Mutations on a 63-Residue Minibinder for BirA

Target sequence (BirA, bacterial): MKAAILNILRTRREVVSGETLSTALGTSRVAVWKHIRKLQDLGYDIFAGPKGYQLLDTPDTPFPWEFPGREDRIHYLPRTASTMIAARDLARNGAPHLTTVIAGIQTHGRGRLQRQWLSEAGGVYMTVIVRPDIPLLLSSRVNFIASLTMTRLLRDRYGLDARAKWPNDILAGGKKLLGMLSEMEIIGDMTAHINIGMGLNVNNDPTPHEPGAVSMARLLGKRISRKDLIAAFLDDFEARLAGVDYDTVVDSWKTVAMPLGRRVRVATATEVIEGLAADVDPDGALILTLDDGTQQKVIYGDCFFPSPQDNENKGTPAS
Starting binder sequence: MDERRVSINTFVRIALDIVARFREEGIDDYRISIYDDDDDVVAEVRDPDGKIVAEEKFRFEDF

The predicted pose of the binder on its target:
């Protein structure tokens, strides 16, 4: 009912009588009024007068009914410790492919969160349940598909200079815009599901907690509809998954990745490895060319690409 | 996001090792769940009844 009411009010963009709404929806005027009252209580700016109703403004809250065709697969939590934990429970209870948990605020992590951080309102904090029905060996490519999809979306629809950074990040202008993490469940040698968690800086300010991060709103100079962004991502991701050739996923991802051929630092738990980022192989491992010309394959770690300041020329100190 | 994120590639590697061990023992009716738990990566192996029959924990420094 709420989705249908909102669709009519958005399409008309004028005052619509309660009789027109009730007739179009096959319900009573009282039922329409009750739904309008609930929408107003949820932050929708709906004018109500003797001639009817007009939608003046919408809260930027990704309520399930804001996702036509996905209402039963969207789970919105105003506050949660982690969308990943909620998605884990849903996935184990048989939630269908592309079920998505979205949080208004995440409160995960006591150490860092105790001093300076909550995932503040305005970001996109979500976990998507993916049921790819593939061999375990191919599972990492699902994350590359998600990264590719979001990076293309940010570039093509928002005009951002977004680049995927191996293994789990998206940067814009060298600053972190999105981070990803995953959980998985395997039956035999087949992947039953992969839960992909994403934190995207949209309308929030991440810099107090992470000075090397940036938000979409900062880059674009305006506030961004999180609902439209989430809907576009899920549509593009679903389409890309349905038509995927898993053998070419990493090659496609490389077209939107940070440029190869640059010197990088890769920090693992125990060491820092420096070398030329020569390639990413079909399984998603980073290939470094070390200073002695040998190659090292790296399957995990944080990768740091140099900024323009890191490449400052020392040949002109008197300038 | 949390600074100590382990990529899905590491989860795949852990899962492949478990699958190989269970194949050597002739066990083929099980489920593996791999997830982060505070400072650990946890791999749980369950039988068809949902009972945990193996559990491995990996600290971030072990990668």
């Amino acid at each position: 009912m709420k989705a249908a009411i909102l669709n009519i009010l958005r399409t008309r963009r004028e005052v619509v009588s309660g009789e027109t709404l009730s007739t179009a929806l096959g319900t009573s005027r009282v039922a329409v009024w009750k739904h309008i009252r609930k929408l107003q209580d949820l932050g929708y700016d709906i004018f109500a007068g003797p001639k009817g109703y007009q939608l003046l403004d919408t809260p930027d809250t990704p309520f399930p009914w804001e996702f036509p065709g996905r209402e039963d697969r969207i789970h919105y939590l105003p506050r949660t410790a982690s969308t990943m934990i909620a998605a884990r429970d849903l996935a184990r209870n048989g939630a269908p492919h592309l079920t998505t948990v979205i949080a208004g605020i995440q409160t995960h992590g006591r150490g860092r969160l105790q001093r300076q951080w909550l995932s503040e309102a305005g970001g996109v904090y979500m976990t998507v349940i993916v049921r790819p029905d593939i061999p375990l060996l191919l599972s990492s490519r699902v994350n590359f598909i998600a990264s590719l999809t979001m990076t293309r979306l940010l570039r093509d629809r928002y005009g951002l200079d977004a680049r995927a950074k191996w293994p789990n990040d998206i940067l814009a202008g060298g600053k972190k815009l999105l981070g990803m993490l995953s959980e998985m469940e395997i039956i035999g040698d087949m992947t039953a599901h992969i839960n992909i968690g994403m934190g995207l800086n949209v309308n929030n300010d991440p810099t107090p907690h992470e000075p090397g991060a940036v938000s979409m709103a900062r880059l674009l100079g305006k506030r961004i509809s999180r609902k439209d962004l989430i809907a576009a991502f899920l549509d593009d991701f679903e389409a890309r998954l349905a038509g995927v050739d898993y053998d070419t996923v990493v090659d496609s991802w490389k077209t939107v990745a940070m440029p190869l051929g640059r010197r990088v630092r890769v920090a693992t738990a125990t060491e820092v490895i420096e070398g030329l980022a020569a390639d990413v192989d079909p399984d998603g491992a980073l290939i470094l060319t070390l200073d002695d010309g040998t190659q090292q394959k790296v399957i995990y770690g944080d990768c740091f690409f140099p900024s323009p300041q890191d490449n400052e020329n020392k040949g002109t100190p008197a300038s | 996001m949390d600074e100590r994120r382990v990529s899905i590639n590491t989860f795949v590697r852990i899962a492949l090792d478990i699958v190989a061990r269970f194949r050597e023992e002739g066990i083929d009716d099980y489920r593996i769940s791999i997830y982060d738990d505070d400072d650990d990566v946890v791999a749980e192996v369950r039988d068809p009844d949902g009972k945990i029959v193996a559990e491995e924990k990996f600290r971030f420094e072990d990668f």

The target is BirA, the bacterial enzyme that attaches biotin to proteins and also acts as a repressor. Both the structures and the binding outcomes below are computed: each verdict reflects how well the interface of a predicted structure scores, and nothing has been measured in a laboratory.

The site combines target strands (including Glu183 to Ile187), helix residues such as Leu136, Ser140 and Asn143, and loops around Pro167, Asp189 and Tyr300. In the starting design, the binder's first helix lays Ile8, Phe11, Val12, Ala15 and Leu16 against this surface. Its first strand pairs through backbone hydrogen bonds with target Met184 and Ile186, while binder Arg31 and Arg23 form salt bridges with target Glu185 and Asp189. Each design below starts from the current lead, which at first is the starting design.

1. Problem: Ile8, on the binder's first helix, touches target Ser140, Asn143, Ser182, Met184 and Ile194. What does I8L do? Solution: Predicted binding is about the same, and the current lead stays. Leu8 meets the same five target residues. The likely reason is that leucine matches isoleucine in size and greasiness, differing only in where it branches.

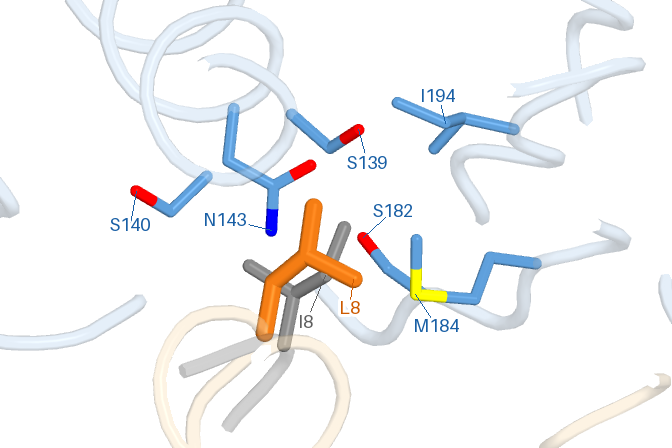
Close-up of I8L with target Ser139, Ser140, Asn143, Ser182, Met184 and Ile194; the old side chain is gray, the new one orange and the target's residues blue. These views use one predicted model apiece and draw its polar contacts as dashes; the text counts only contacts that most of the models share.

2. Problem: Tyr35, on the binder's first strand, rests on target Arg88 and Glu183. What happens when Y35R swaps an aromatic ring for a positive charge? Solution: The mutation leaves predicted binding roughly level, so the current lead is kept. Arg35 still contacts target Glu183 but now sits near target Arg88, a like charge. Attraction to the glutamate may offset repulsion from the arginine.

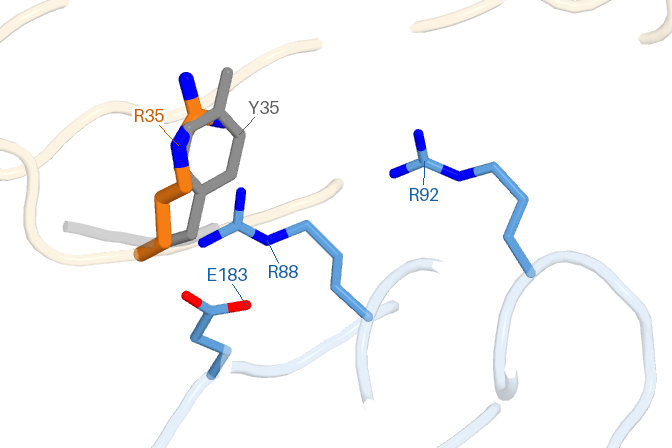
Close-up of Y35R with target Arg88, Arg92 and Glu183.

3. Problem: Two mutations come together, I8V and R31M. Ile8 fills the helix contact described above; Arg31, on the first strand, touches target Glu185 and Ile187 and forms a salt bridge with Glu185. How does the pair fare? Solution: It is predicted to impair binding severely, and the current lead stands. Val8 loses all five of the old contacts and only grazes target Asp283 and Ile299. Met31 keeps its contacts with Glu185 and Ile187 but, being uncharged, not the salt bridge. Binder Arg5 also loses its salt bridge with target Asp169. The shorter valine and the missing charge may both contribute, and this design cannot separate them.

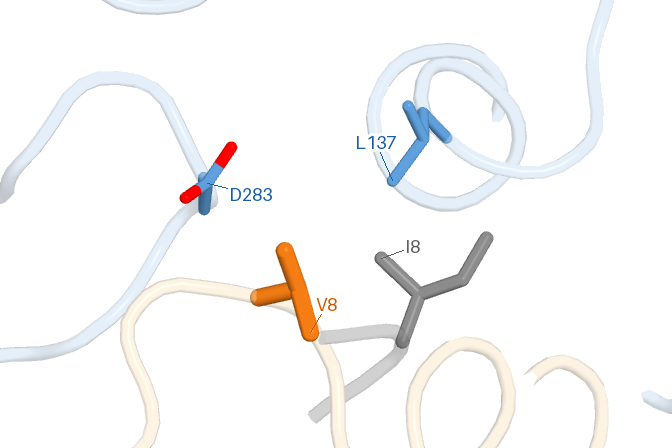
Close-up of I8V, the old binder laid onto the new pose, with target Leu137 and Asp283.

4. Problem: Ile34, on the first strand, pairs with the backbone of target Met184 and sets its side chain against target Ile186. What does I34L change? Solution: Predicted binding is stronger, and this design becomes the current lead. The backbone pairing survives, while the Leu34 side chain now meets Met184 instead of Ile186. Leucine's different branching may suit the flexible methionine. The contacts explain the gain only partly, since binder Ser7 loses target Pro167 and binder Ile32 loses target Ile186.

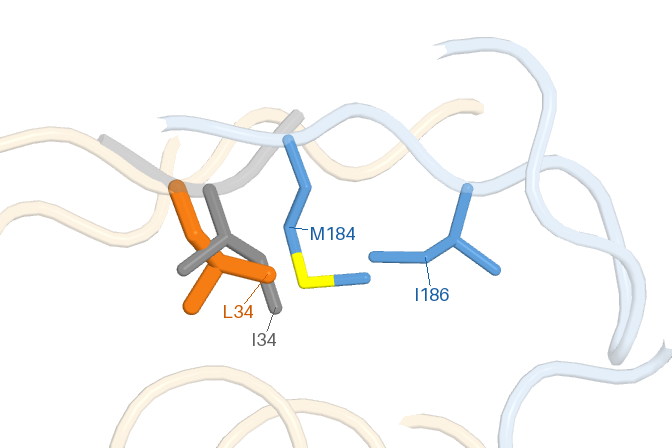
Close-up of I34L with target Met184 and Ile186.

5. Problem: Glu61, in the binder's C-terminal loop, only grazes target Ala269. Does E61D, which shortens the side chain but keeps its charge, matter? Solution: Hardly: predicted binding is much the same and the current lead does not change. Asp61 settles against target Thr270, while binder Ile8 drops its contact with target Ser182. A small change at the rim with no change of charge would be expected to count for little.

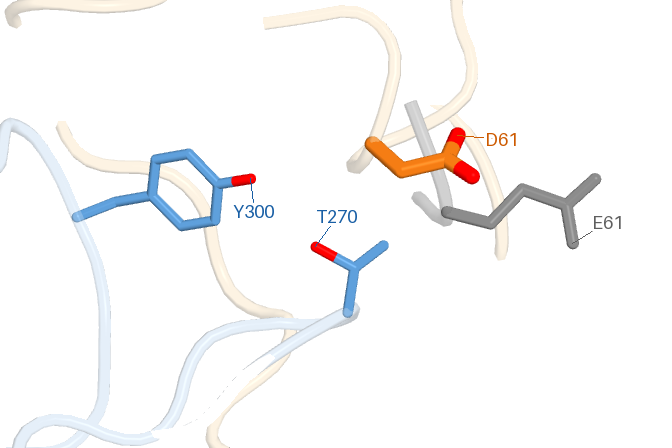
Close-up of E61D with target Thr270 and Tyr300.

6. Problem: N9L and F11L are made together on the first helix. In the current lead, Asn9 hydrogen-bonds to target Ser140, and Phe11 touches target Glu183 and Met184. What do two leucines do here? Solution: Together they are predicted to improve binding, and the double mutant becomes the current lead. Leu9 gives up the hydrogen bond and meets target Trp166, Gly284 and Ile299; Leu11 keeps Glu183 and Met184 and adds Ser182. Trading a polar side chain for a greasy one beside tryptophan and isoleucine is a plausible source of the gain, but the pair is not split, so neither mutation can claim it.

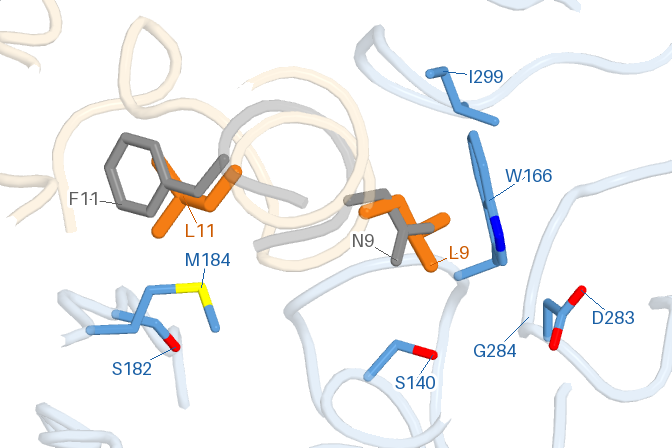
Close-up of N9L and F11L with target Ser140, Trp166, Ser182, Met184, Asp283, Gly284 and Ile299.

7. Problem: Ser7, in the loop before the helix, touches target Pro167 and its side chain hydrogen-bonds to the backbone of target Ile299. What does the extra methyl group of S7T bring? Solution: No real change in predicted binding, and the current lead remains. Thr7 keeps Pro167 and gains target Asn168, but the hydrogen bond to Ile299 is gone. The added contact may roughly pay for the lost bond.

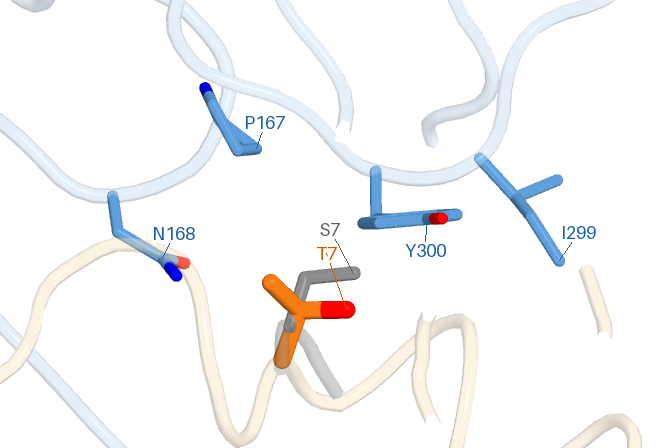
Close-up of S7T with target Pro167, Asn168, Ile299 and Tyr300.

8. Problem: I8L returns, now with F60V. In this lead Ile8 touches target Ser140, Asn143 and Ser182, while Phe60, in the C-terminal loop, grazes target Ala269. Does the new background alter the answer? Solution: Predicted binding again barely moves, and the current lead is retained. Leu8 reaches target Ser139, Met184 and Ile194 as well, and Val60 grazes Tyr300. Elsewhere contacts shift both ways: binder Leu9 loses target Trp166 but gains Ser140, Asp283 and Ala285. These exchanges may simply balance.

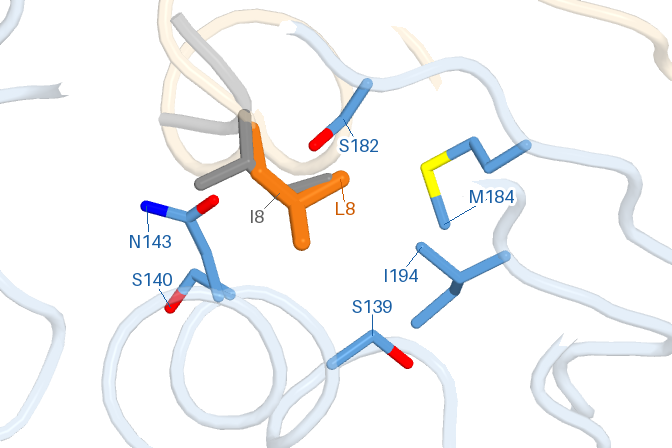
Close-up of I8L with target Ser139, Ser140, Asn143, Ser182, Met184 and Ile194.

9. Problem: Arg5, near the binder's N-terminus, rests on target Leu181 in the current lead. What does R5F do by replacing charge with an aromatic ring? Solution: Predicted binding holds steady, and the current lead is unchanged. Phe5 touches the same leucine. Since Arg5 has no salt bridge in this lead, little may be lost with its charge.

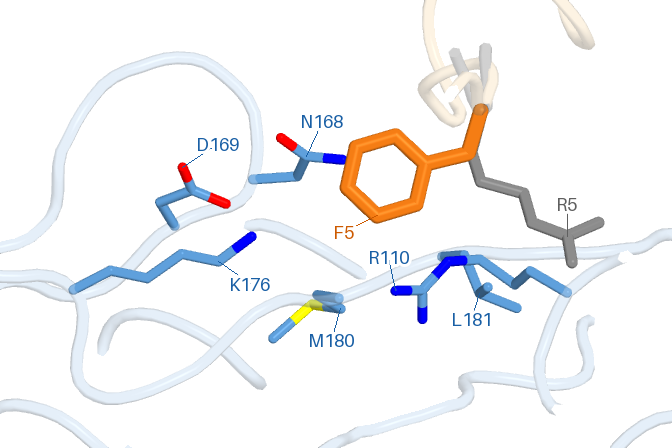
Close-up of R5F with target Arg110, Asn168, Asp169, Lys176, Met180 and Leu181.

10. Problem: Tyr30, in the loop before the first strand, meets target Gly188 through a backbone-to-backbone hydrogen bond. Does Y30V disturb this? Solution: Predicted binding is practically identical, and the current lead carries on. Val30 makes the same backbone bond. The tyrosine side chain has no listed contact of its own, which probably explains why it can be replaced.

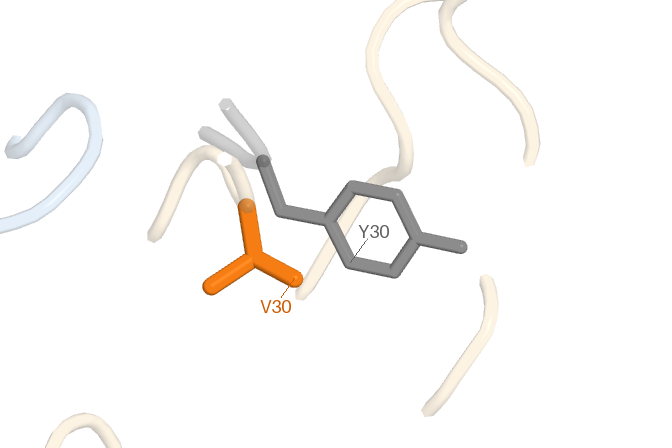
Close-up of Y30V, with no target residue close enough to be drawn.

11. Problem: R5Y is combined with D36N. Arg5 touches target Leu181; Asp36, at the end of the first strand, hydrogen-bonds to target Glu183 through its own backbone. What does the pair achieve? Solution: Predicted binding stays about level, and the current lead is not replaced. Tyr5 keeps Leu181. Asn36 keeps its backbone bond to Glu183, adds one to target Arg88, and its side chain bonds to the backbone of target Ser182. Why these extra bonds bring no predicted gain is not clear from the contacts.

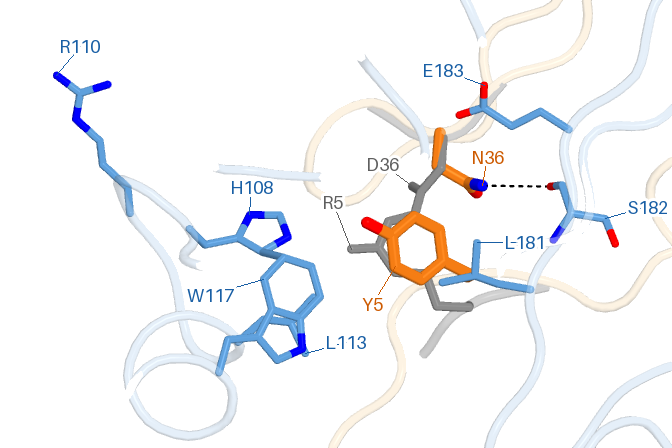
Close-up of R5Y and D36N with target His108, Arg110, Leu113, Trp117, Leu181, Ser182 and Glu183.

12. Problem: R4Y joins S7T. Arg4, near the N-terminus, grazes target Arg112 and Tyr300, and Ser7 holds Pro167 and the backbone of Ile299. Do the two together help or hurt? Solution: Neither, to any clear degree, and the current lead stays in place. Tyr4 spreads over target Leu113, Thr268, Ala269 and Tyr300. Thr7 keeps both of serine's interactions and adds Tyr300, but binder Leu9 loses target Trp166. That loss may cancel some of the new contact.

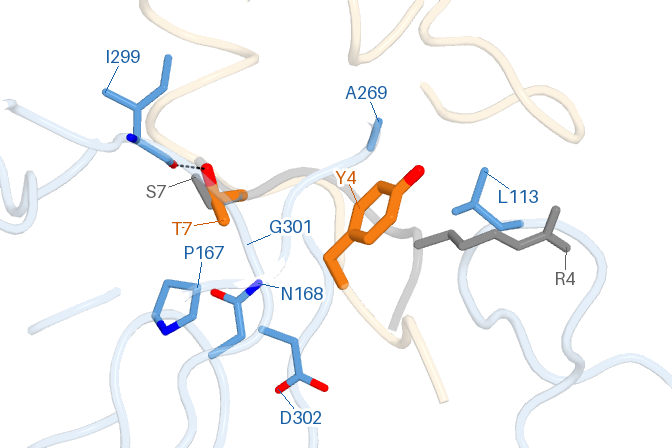
Close-up of R4Y and S7T, the old binder laid onto the new pose, with target Leu113, Pro167, Asn168, Ala269, Ile299, Gly301 and Asp302.

13. Problem: T10F and L11R are neighbours on the first helix. Thr10 grazes target Ile299 and Tyr300; Leu11 touches target Ser182, Glu183 and Met184. What follows from adding a ring and a charge? Solution: Predicted binding is close to unchanged, and the current lead persists. Phe10 rests on Ile299. Arg11 keeps only Ser182, adding a side-chain hydrogen bond to its backbone, and binder Glu44 loses its salt bridge with target Arg92. New and lost contacts may offset each other, though the pair hides each mutation's share.

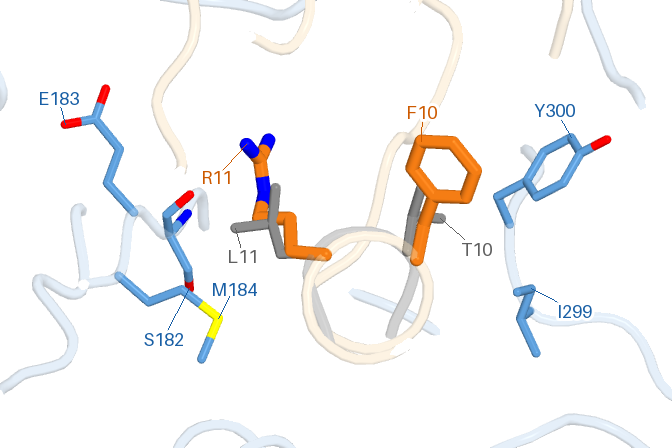
Close-up of T10F and L11R with target Ser182, Glu183, Met184, Ile299 and Tyr300.

14. Problem: Ile8 touches target Ser140, Asn143 and Ser182. What does I8K do by placing a positive charge there? Solution: Predicted binding is far weaker, and the current lead is kept. Lys8 still touches Ser140 and Asn143, reaches target Phe144, and its side chain hydrogen-bonds to the backbone of Pro167. The count of partners therefore does not explain the drop; a likely cause is the cost of putting a charge where a greasy side chain sat.

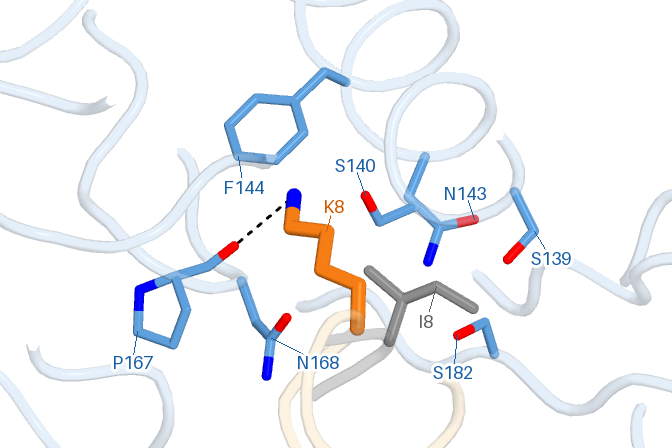
Close-up of I8K with target Ser139, Ser140, Asn143, Phe144, Pro167, Asn168 and Ser182.

The best design overall carries I34L, N9L and F11L, and its predicted binding is much stronger than that of the starting design.
Final binder sequence: MDERRVSILTLVRIALDIVARFREEGIDDYRISLYDDDDDVVAEVRDPDGKIVAEEKFRFEDF

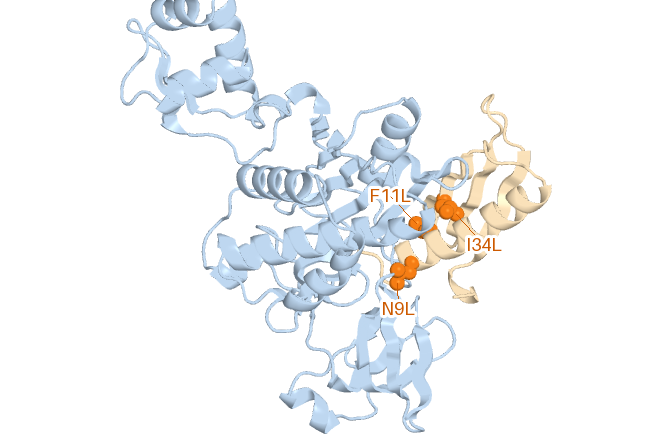
The whole final complex, with the target pale blue, the binder pale orange and the side chains that differ from the start shown as orange spheres.

What this target wants from a binder, as far as the predictions favor anything, is a greasy helix face beside a well-paired strand. Position 8 is the most sensitive spot tested: isoleucine and leucine serve equally, and lysine is strongly disfavored. Valine fares badly too, but only alongside the loss of Arg31's charge, so its own cost is uncertain.

At position 34, leucine against target Met184 is favored over isoleucine. Leucines at positions 9 and 11 are favored as a pair; position 11 also accepts arginine when Phe10 is beside it, so the need for leucine there is unproven.

Arg31 and Arg23 face target Glu185 and Asp189, and keeping those charge pairs is sensible, though neither is tested alone. Positions 5, 7, 30, 35 and 61 tolerate the swaps tried, which makes them places to adjust other properties. Above all, avoid a positive charge at position 8, and do not judge a mutation by its number of contacts alone.